Nanobody variants against an organic solvent tolerance-like protein

Our target is an organic solvent tolerance-like N-terminal domain-containing protein from Bacillota, or possibly just one domain of it.

Here is the target sequence: MGMKLPFPKFLANTPIQVYKTKLGEDGPEEEKIFDNKCIYKDKQKQIMTAEKQLVTLSGKAIVEGNIEIEEGYIIKDGVKKNVFSIERPLNPDGSVFSTELNLS

And here is the starting binder, a nanobody: EVQLVESGGGLVKPGGSLRLSCAASGFTLSKYWMFWFRQAPGKEREFVSAILWDGTTFYADSVKGRFTISRDNAKNSLYLQMNSLRAEDTAVYYCVTNRLPGGGDGFYWGQGTLVTVSS

Predicted starting complex, target first:
């Protein structure tokens, strides 16, 4: 019951850089918090937000374990994609199995 | 006890179709990542397809557009629909999961089912 699932590293073949962002006293700030391979799926999907706004998602990046991000973007193949939402499915022991970034 | 049992392999002509099945027992299949791998004689095992717990699918480039992975949660089963089969698809096909059976540090593999594509 209290175990970690093996992460399928053989699917993690897509290099990305992940940057978290925040507003600092001297304007926008960003920090690169990940620069390695992830599991990536191109995906075109339109969703409706609770504010009744239509958003087009363009991909999903799955990073092994936890990365500390709440707002930010990724760079994939030189292309910037904003993080729209984040999901963190858990292992049976309650630790984070993966960080899943839904991209717009 | 965790068990994966593949079936549905056989001899088929090029251009034909087969549907492989994998019956899972001892765990709930949909809570884990499920994969198909294959191994041709004298070659290393290679990734074919995956389905994640949220239903997201992945395919090796060599099979994309021809193979479809799916699952039936009520039957606790995984499937691989293989269309437009080619001689290079000849291999033993394995059902694989990231559910560890009572220890160890790797994935759990079924026994495999043989697919032969030949005139």
């Amino acid at each position: 019951m209290g175990m970690k699932l093996p992460f399928p590293k053989f699917l993690a073949n897509t290099p990305i850089q992940v940057y978290k962002t925040k507003l600092g006293e001297d304007g926008p700030e960003e920090e690169k918090i990940f620069d390695n391979k992830c599991i990536y799926k191109d995906k075109q999907k339109q969703i409706m937000t609770a504010e009744k706004q239509l958003v087009t998602l363009s991909g999903k990046a799955i990073v092994e374990g936890n990365i500390e991000i709440e707002e930010g973007y990724i760079i994939k193949d030189g292309v910037k994609k904003n993080v729209f939402s984040i999901e963190r499915p858990l292992n049976p022991d309650g630790s984070v199995f993966s960080t899943e970034l839904n991209l717009s | 006890e965790v068990q994966l049992v593949e079936s549905g392999g056989g001899l088929v002509k090029p251009g034909g179709s087969l549907r492989l099945s994998c019956a899972a027992s001892g765990f709930t299949l949909s809570k884990y990542w499920m994969f198909w791998f294959r191994q041709a004689p004298g070659k290393e095992r290679e990734f074919v397809s995956a389905i994640l717990w949220d239903g997201t699918t992945f395919y090796a480039d060599s099979v994309k557009g021809r193979f479809t992975i799916s699952r039936d949660n009520a039957k606790n089963s995984l499937y691989l629909q293989m269309n437009s089969l080619r001689a290079e698809d000849t291999a033993v096909y394995y059902c694989v999961t990231n559910r560890l059976p009572g220890g160890g540090d790797g994935f759990y593999w079924g026994q495999g089912t043989l697919v032969t594509v030949s005139s």

The site on the target has a greasy side, made of loop residues M3, L5, P6, F7 and P8 and helical F10 and L11. Strands contribute I39 and I62 along with the charged K41, K43, K60 and E100, while P89 and F97 add more nonpolar loop surface. We number each chain sequentially, without an antibody scheme.

Each mutant is made from the incumbent, the best design so far, and compared with it. All the structures and binding effects are computed estimates that only experiments could confirm.

Mutant 1. We begin in the binder's CDR3 with L100->P, where the leucine rests against target M3 and P6. The mutation is predicted to be highly advantageous, and this mutant becomes the incumbent. Proline keeps target M3 and trades P6 for L5, which binder W53 now reaches too. Its ring may also stiffen the loop in a shape that suits the site.

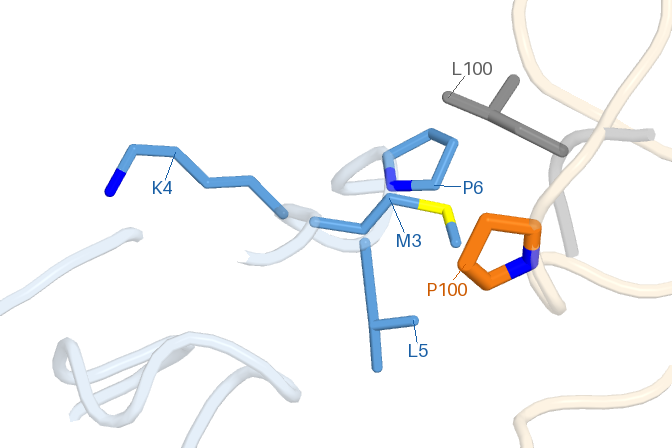
L100->P beside target M3, L5 and P6, with the old side chain gray, the new one orange and target residues blue. These views use one predicted model apiece and draw its polar contacts as dashes; the text follows the consensus of the predictions, so the two can differ.

Mutant 2. D105->K reverses a charge in CDR3, at an aspartate with no lasting target contact. We expect it to reduce affinity sharply. The lysine lies against target R88 and L90, but the binder shifts, and its W53 and P100 both lose target L5. The new contacts may come at the expense of a better seating.

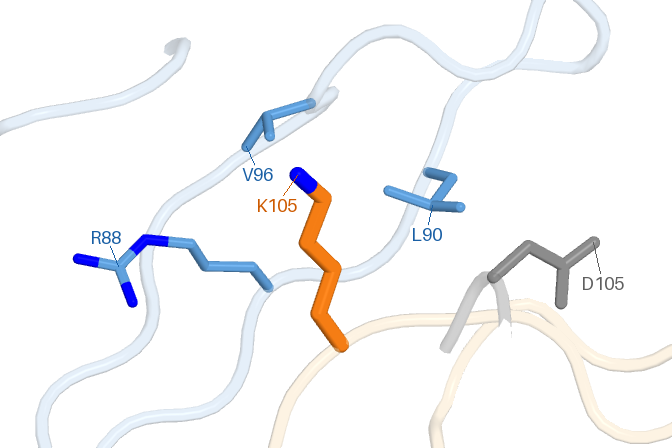
D105->K near target R88, L90 and V96, with the old binder laid onto the new pose.

Mutant 3. Now we pair A50->F with W53->Y in CDR2. The alanine only grazes target L11, while the tryptophan covers target L5, P89 and F97. Together they are predicted to be severely damaging. No reliable binding pose emerges. Crowding by the phenylalanine or a smaller ring at 53 could be responsible, and we cannot separate them.

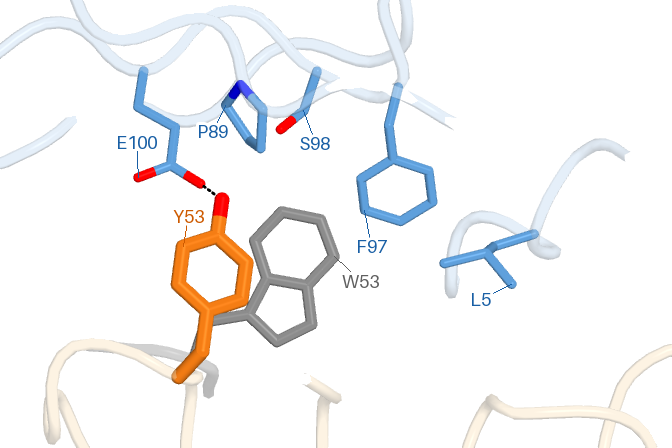
W53->Y with target L5, P89, F97 and E100.

Mutant 4. F35->L in CDR1 comes with P101->A in CDR3. The phenylalanine meets target P8 and F10, and the proline has no regular partner on the target. A large reduction in affinity is expected. The binder cannot be placed with confidence, so a lost aromatic face and a looser loop both remain guesses.

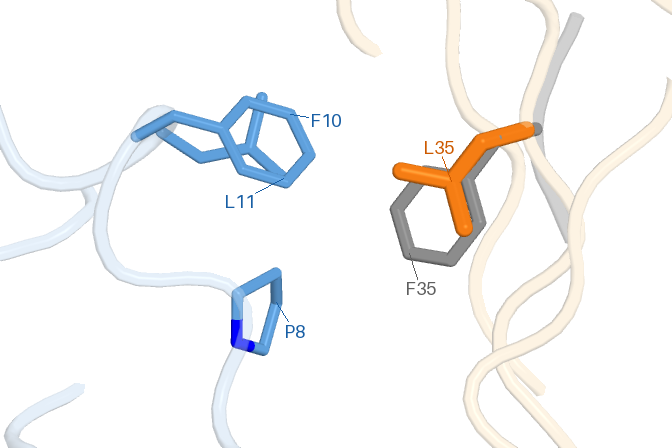
F35->L with target P8, F10 and L11.

Mutant 5. Here the mutations are F35->T and, in CDR3, N98->D. Binder F35 sits against target P8 and F10, while the asparagine touches target P6 and hydrogen-bonds to its backbone. The prediction is that this pair is very damaging. The pose is uncertain, though either mutation plausibly makes the binder too polar for this greasy stretch.

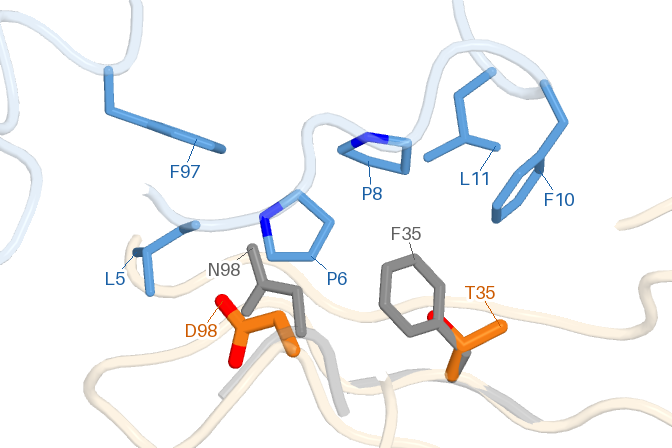
N98->D and F35->T near target P6, P8 and F10, with the mutant laid onto the earlier pose.

Mutant 6. Y32->K replaces a CDR1 tyrosine that leans on target L5. This mutation alone is expected to reduce affinity greatly. There is no dependable pose to inspect, but a flexible, charged lysine is probably a poor substitute for a flat ring beside a leucine.

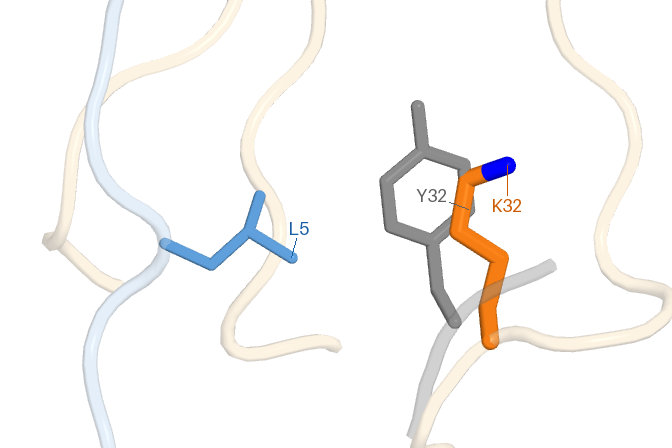
Y32->K near target L5, with the mutant laid onto the earlier pose.

Mutant 7. Back in CDR3, we combine R99->Y and F107->Y. The arginine makes no stable target contact, whereas the phenylalanine lies across target P6, P8 and F10. The combination is predicted to be damaging. Binder Y99 stays unengaged, and Y107 keeps target P6 and hydrogen-bonds to the F7 backbone but gives up P8 and F10. Binder W53 loses target L5 and gains a hydrogen bond to E100. The polar gains apparently fail to repay the lost packing.

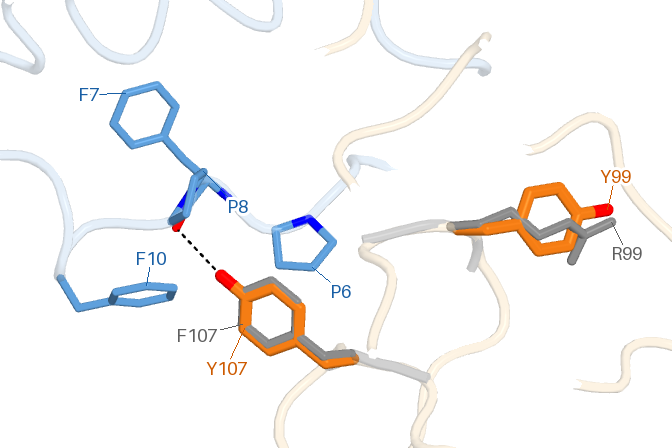
F107->Y and R99->Y with target P6, F7, P8 and F10.

Mutant 8. F107->W enlarges that same binder ring over target P6, P8 and F10. We expect reduced affinity. Tryptophan contacts target P6, F7 and P8 but misses F10, and binder W53 loses target L5. This suggests that reaching F10 matters more than ring size.

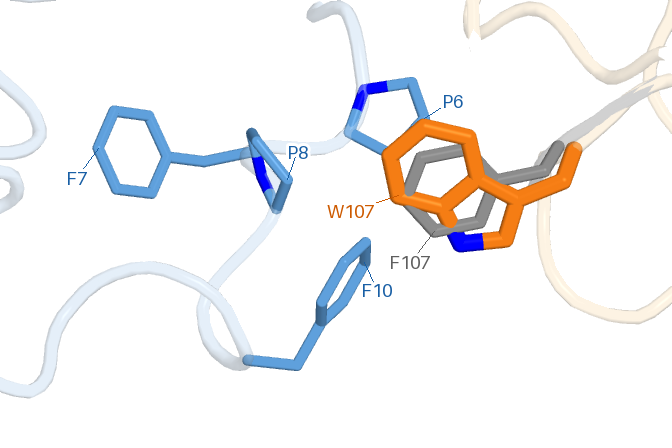
F107->W with target P6, F7, P8 and F10.

Mutant 9. We move to CDR2 for T56->N, where threonine lies along target K41. The mutation is predicted to be damaging. Asparagine leaves that lysine and only brushes target K43 and K60, so it seems to surrender a useful contact without gaining a firm replacement.

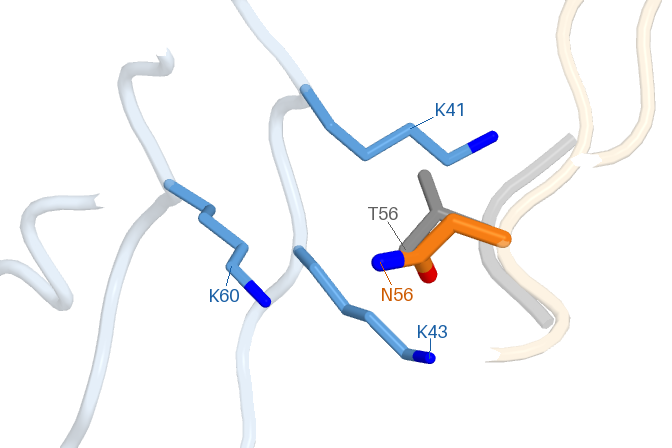
T56->N with target K41, K43 and K60.

Mutant 10. F107->L puts an aliphatic side chain where the CDR3 ring meets target P6, P8 and F10. The expected reduction in affinity is large. Leucine holds no consistent contact with the target, although binder W33 picks up target L11. The aromatic replacements retain some packing and cost less, so the reach and flat face of a ring probably matter here.

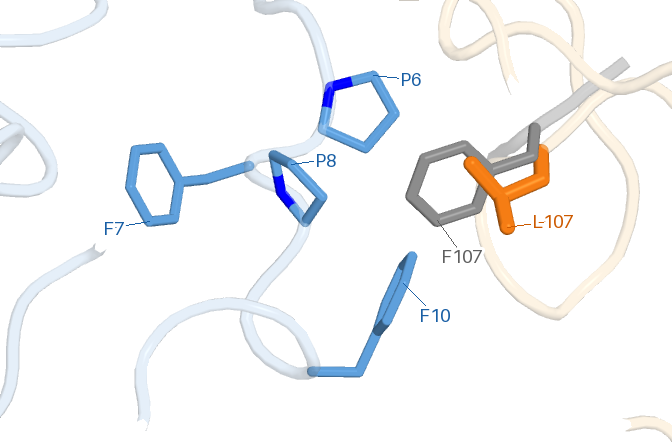
F107->L with target P6, F7, P8 and F10.

Mutant 11. W53->L changes the CDR2 tryptophan that spans target L5, P89 and F97. It is predicted to be strongly damaging. The leucine settles against none of them, presumably because it is too small to bridge these separate parts of the target chain.

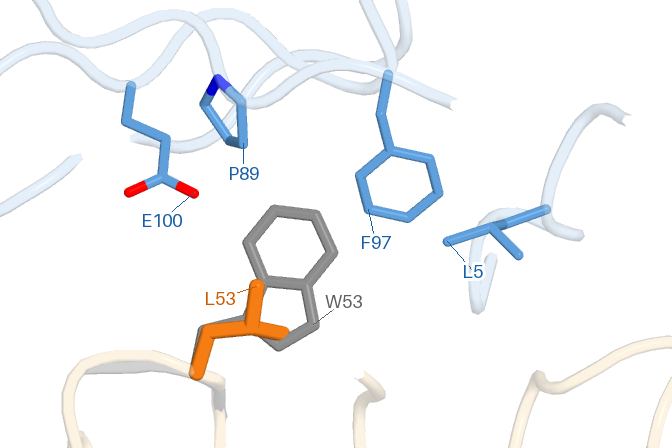
W53->L with target L5, P89, F97 and E100.

Mutant 12. Next door is D54->L. This binder aspartate forms a salt bridge with target K60, but also sits near the like charge of target E100. The mutation is expected to reduce affinity substantially. Modelling yields no trustworthy pose, so we can only infer that losing the salt bridge outweighs any relief from repulsion.

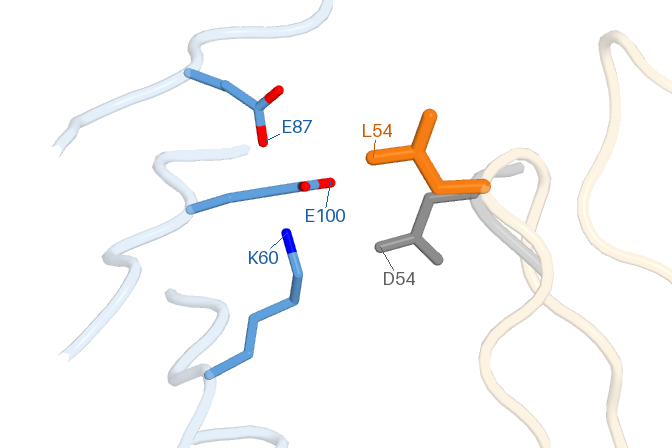
D54->L near target K60, E87 and E100, with the mutant laid onto the earlier pose.

Mutant 13. W33->V swaps out the CDR1 tryptophan that contacts target P8, I39, I62 and F97. The predicted effect is damaging. The binder adopts a different pose, with valine just skimming target L5 and F97. The large ring likely helps set the binder's orientation by joining the target's loops to its strands.

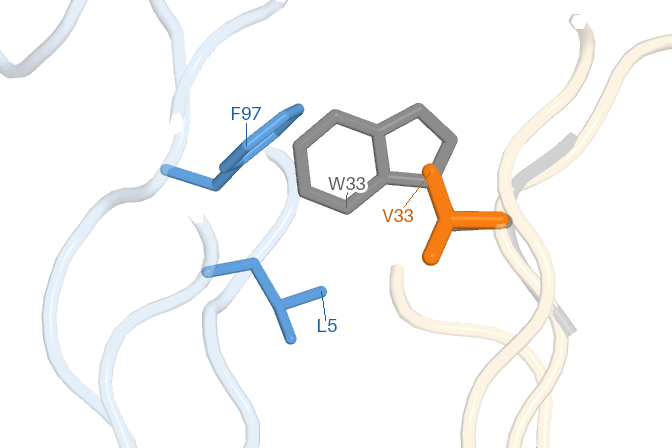
W33->V near target L5 and F97, with the old binder laid onto the new pose.

Mutant 14. In CDR3, P100->L restores the starting leucine and F107->L accompanies it. The proline touches target M3 and L5, and the phenylalanine target P6, P8 and F10. This pair is predicted to be highly damaging, and it gives no convincing pose. That fits what we have seen, since leucine is much the poorer choice at each position separately.

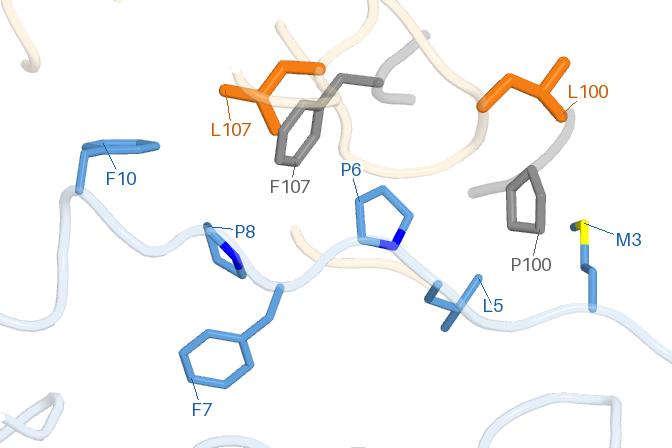
P100->L and F107->L with target M3, L5, P6, P8 and F10.

Mutant 15. In CDR2, we take L52->I together with T56->D. The leucine lightly touches target I62, and the threonine rests on target K41. The pair is expected to enhance affinity, and both mutations pass into the new incumbent. Binder I52 still only grazes target I62, while D56 forms salt bridges with target K43 and K60, and binder W33 gains target L11. Charge pairing is the likeliest explanation, though neither mutation is tested alone.

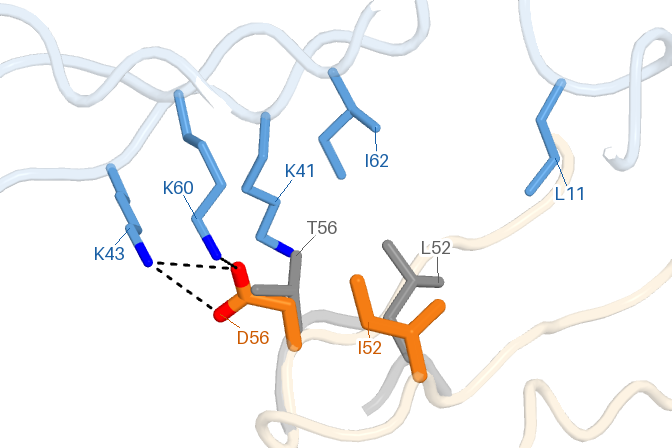
T56->D and L52->I with target L11, K41, K43, K60 and I62.

Mutant 16. D56->S exchanges the binder aspartate paired with target K43 and K60 for a small neutral residue. This is predicted to be damaging. Serine finds no lasting partner on the target. Because binder I52 is unchanged, the comparison supports a contribution from the aspartate itself, probably through its charge.

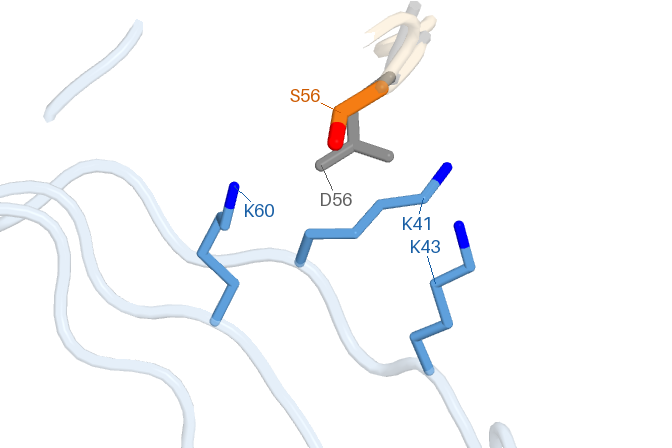
D56->S with target K41, K43 and K60.

Mutant 17. F58->T alters a CDR2 ring that lies over target I39 and K41. We expect it to reduce affinity. Threonine hydrogen-bonds to target K41, which binder D56 now also touches, but the contact with target I39 is gone. Covering the isoleucine and the lysine's hydrocarbon stem seems to be worth more than the hydrogen bond.

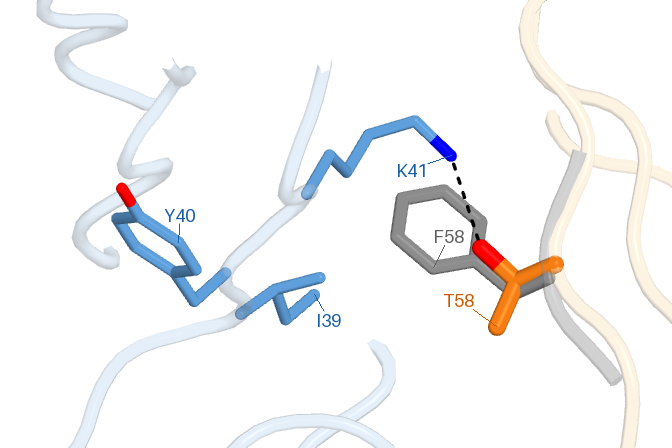
F58->T with target I39, Y40 and K41.

Mutant 18. Y32->P and W33->Y change neighbors in CDR1. The tyrosine touches target L5, and the tryptophan target P8, L11, I39, I62 and F97. Jointly they are predicted to be very damaging. Binder P32 is disengaged, Y33 retains only target P8 and F97, and binder W53 trades target F97 for E100. Lost nonpolar packing is a likely cause, but we cannot apportion it between the mutations.

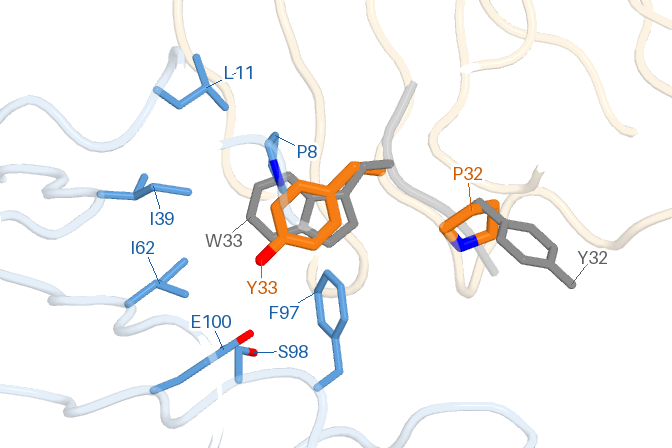
W33->Y and Y32->P with target P8, L11, I39, I62, F97 and E100.

The best design overall is therefore mutant 15, which carries L52->I, T56->D and L100->P. It is expected to have much higher affinity than the start, and its interface is modelled with confidence.

Here is its sequence: EVQLVESGGGLVKPGGSLRLSCAASGFTLSKYWMFWFRQAPGKEREFVSAIIWDGDTFYADSVKGRFTISRDNAKNSLYLQMNSLRAEDTAVYYCVTNRPPGGGDGFYWGQGTLVTVSS

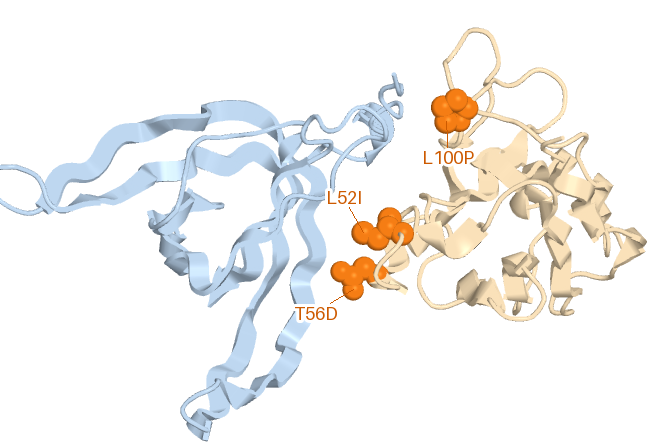
The whole final complex, with the target pale blue, the binder pale orange and side chains that differ from the start as orange spheres.

So what does this target want? The predictions favor a broad aromatic surface over its nonpolar residues. Binder W33 spans target P8, L11, I39, I62 and F97, binder W53 covers target P89 and F97, and binder F58 lies over target I39 and K41. At binder position 107, phenylalanine is preferred, as the only residue tried that reaches target F10. Binder F35 and the framework's F37 and F47 also gather around F10, although F35 is never changed alone and the other two are untested. Along the target's N-terminal loop, the favored binder has tyrosine at 32 and proline at 100, and keeps N98 for its hydrogen bond to the backbone of target P6.

Facing target K43 and K60, the predictions favor negative charge, with aspartates at binder positions 54 and 56. They disfavor neutral replacements for those aspartates, lysine at binder positions 32 or 105, smaller side chains in place of the interface rings, and hydrogen bonds bought at the cost of nonpolar packing.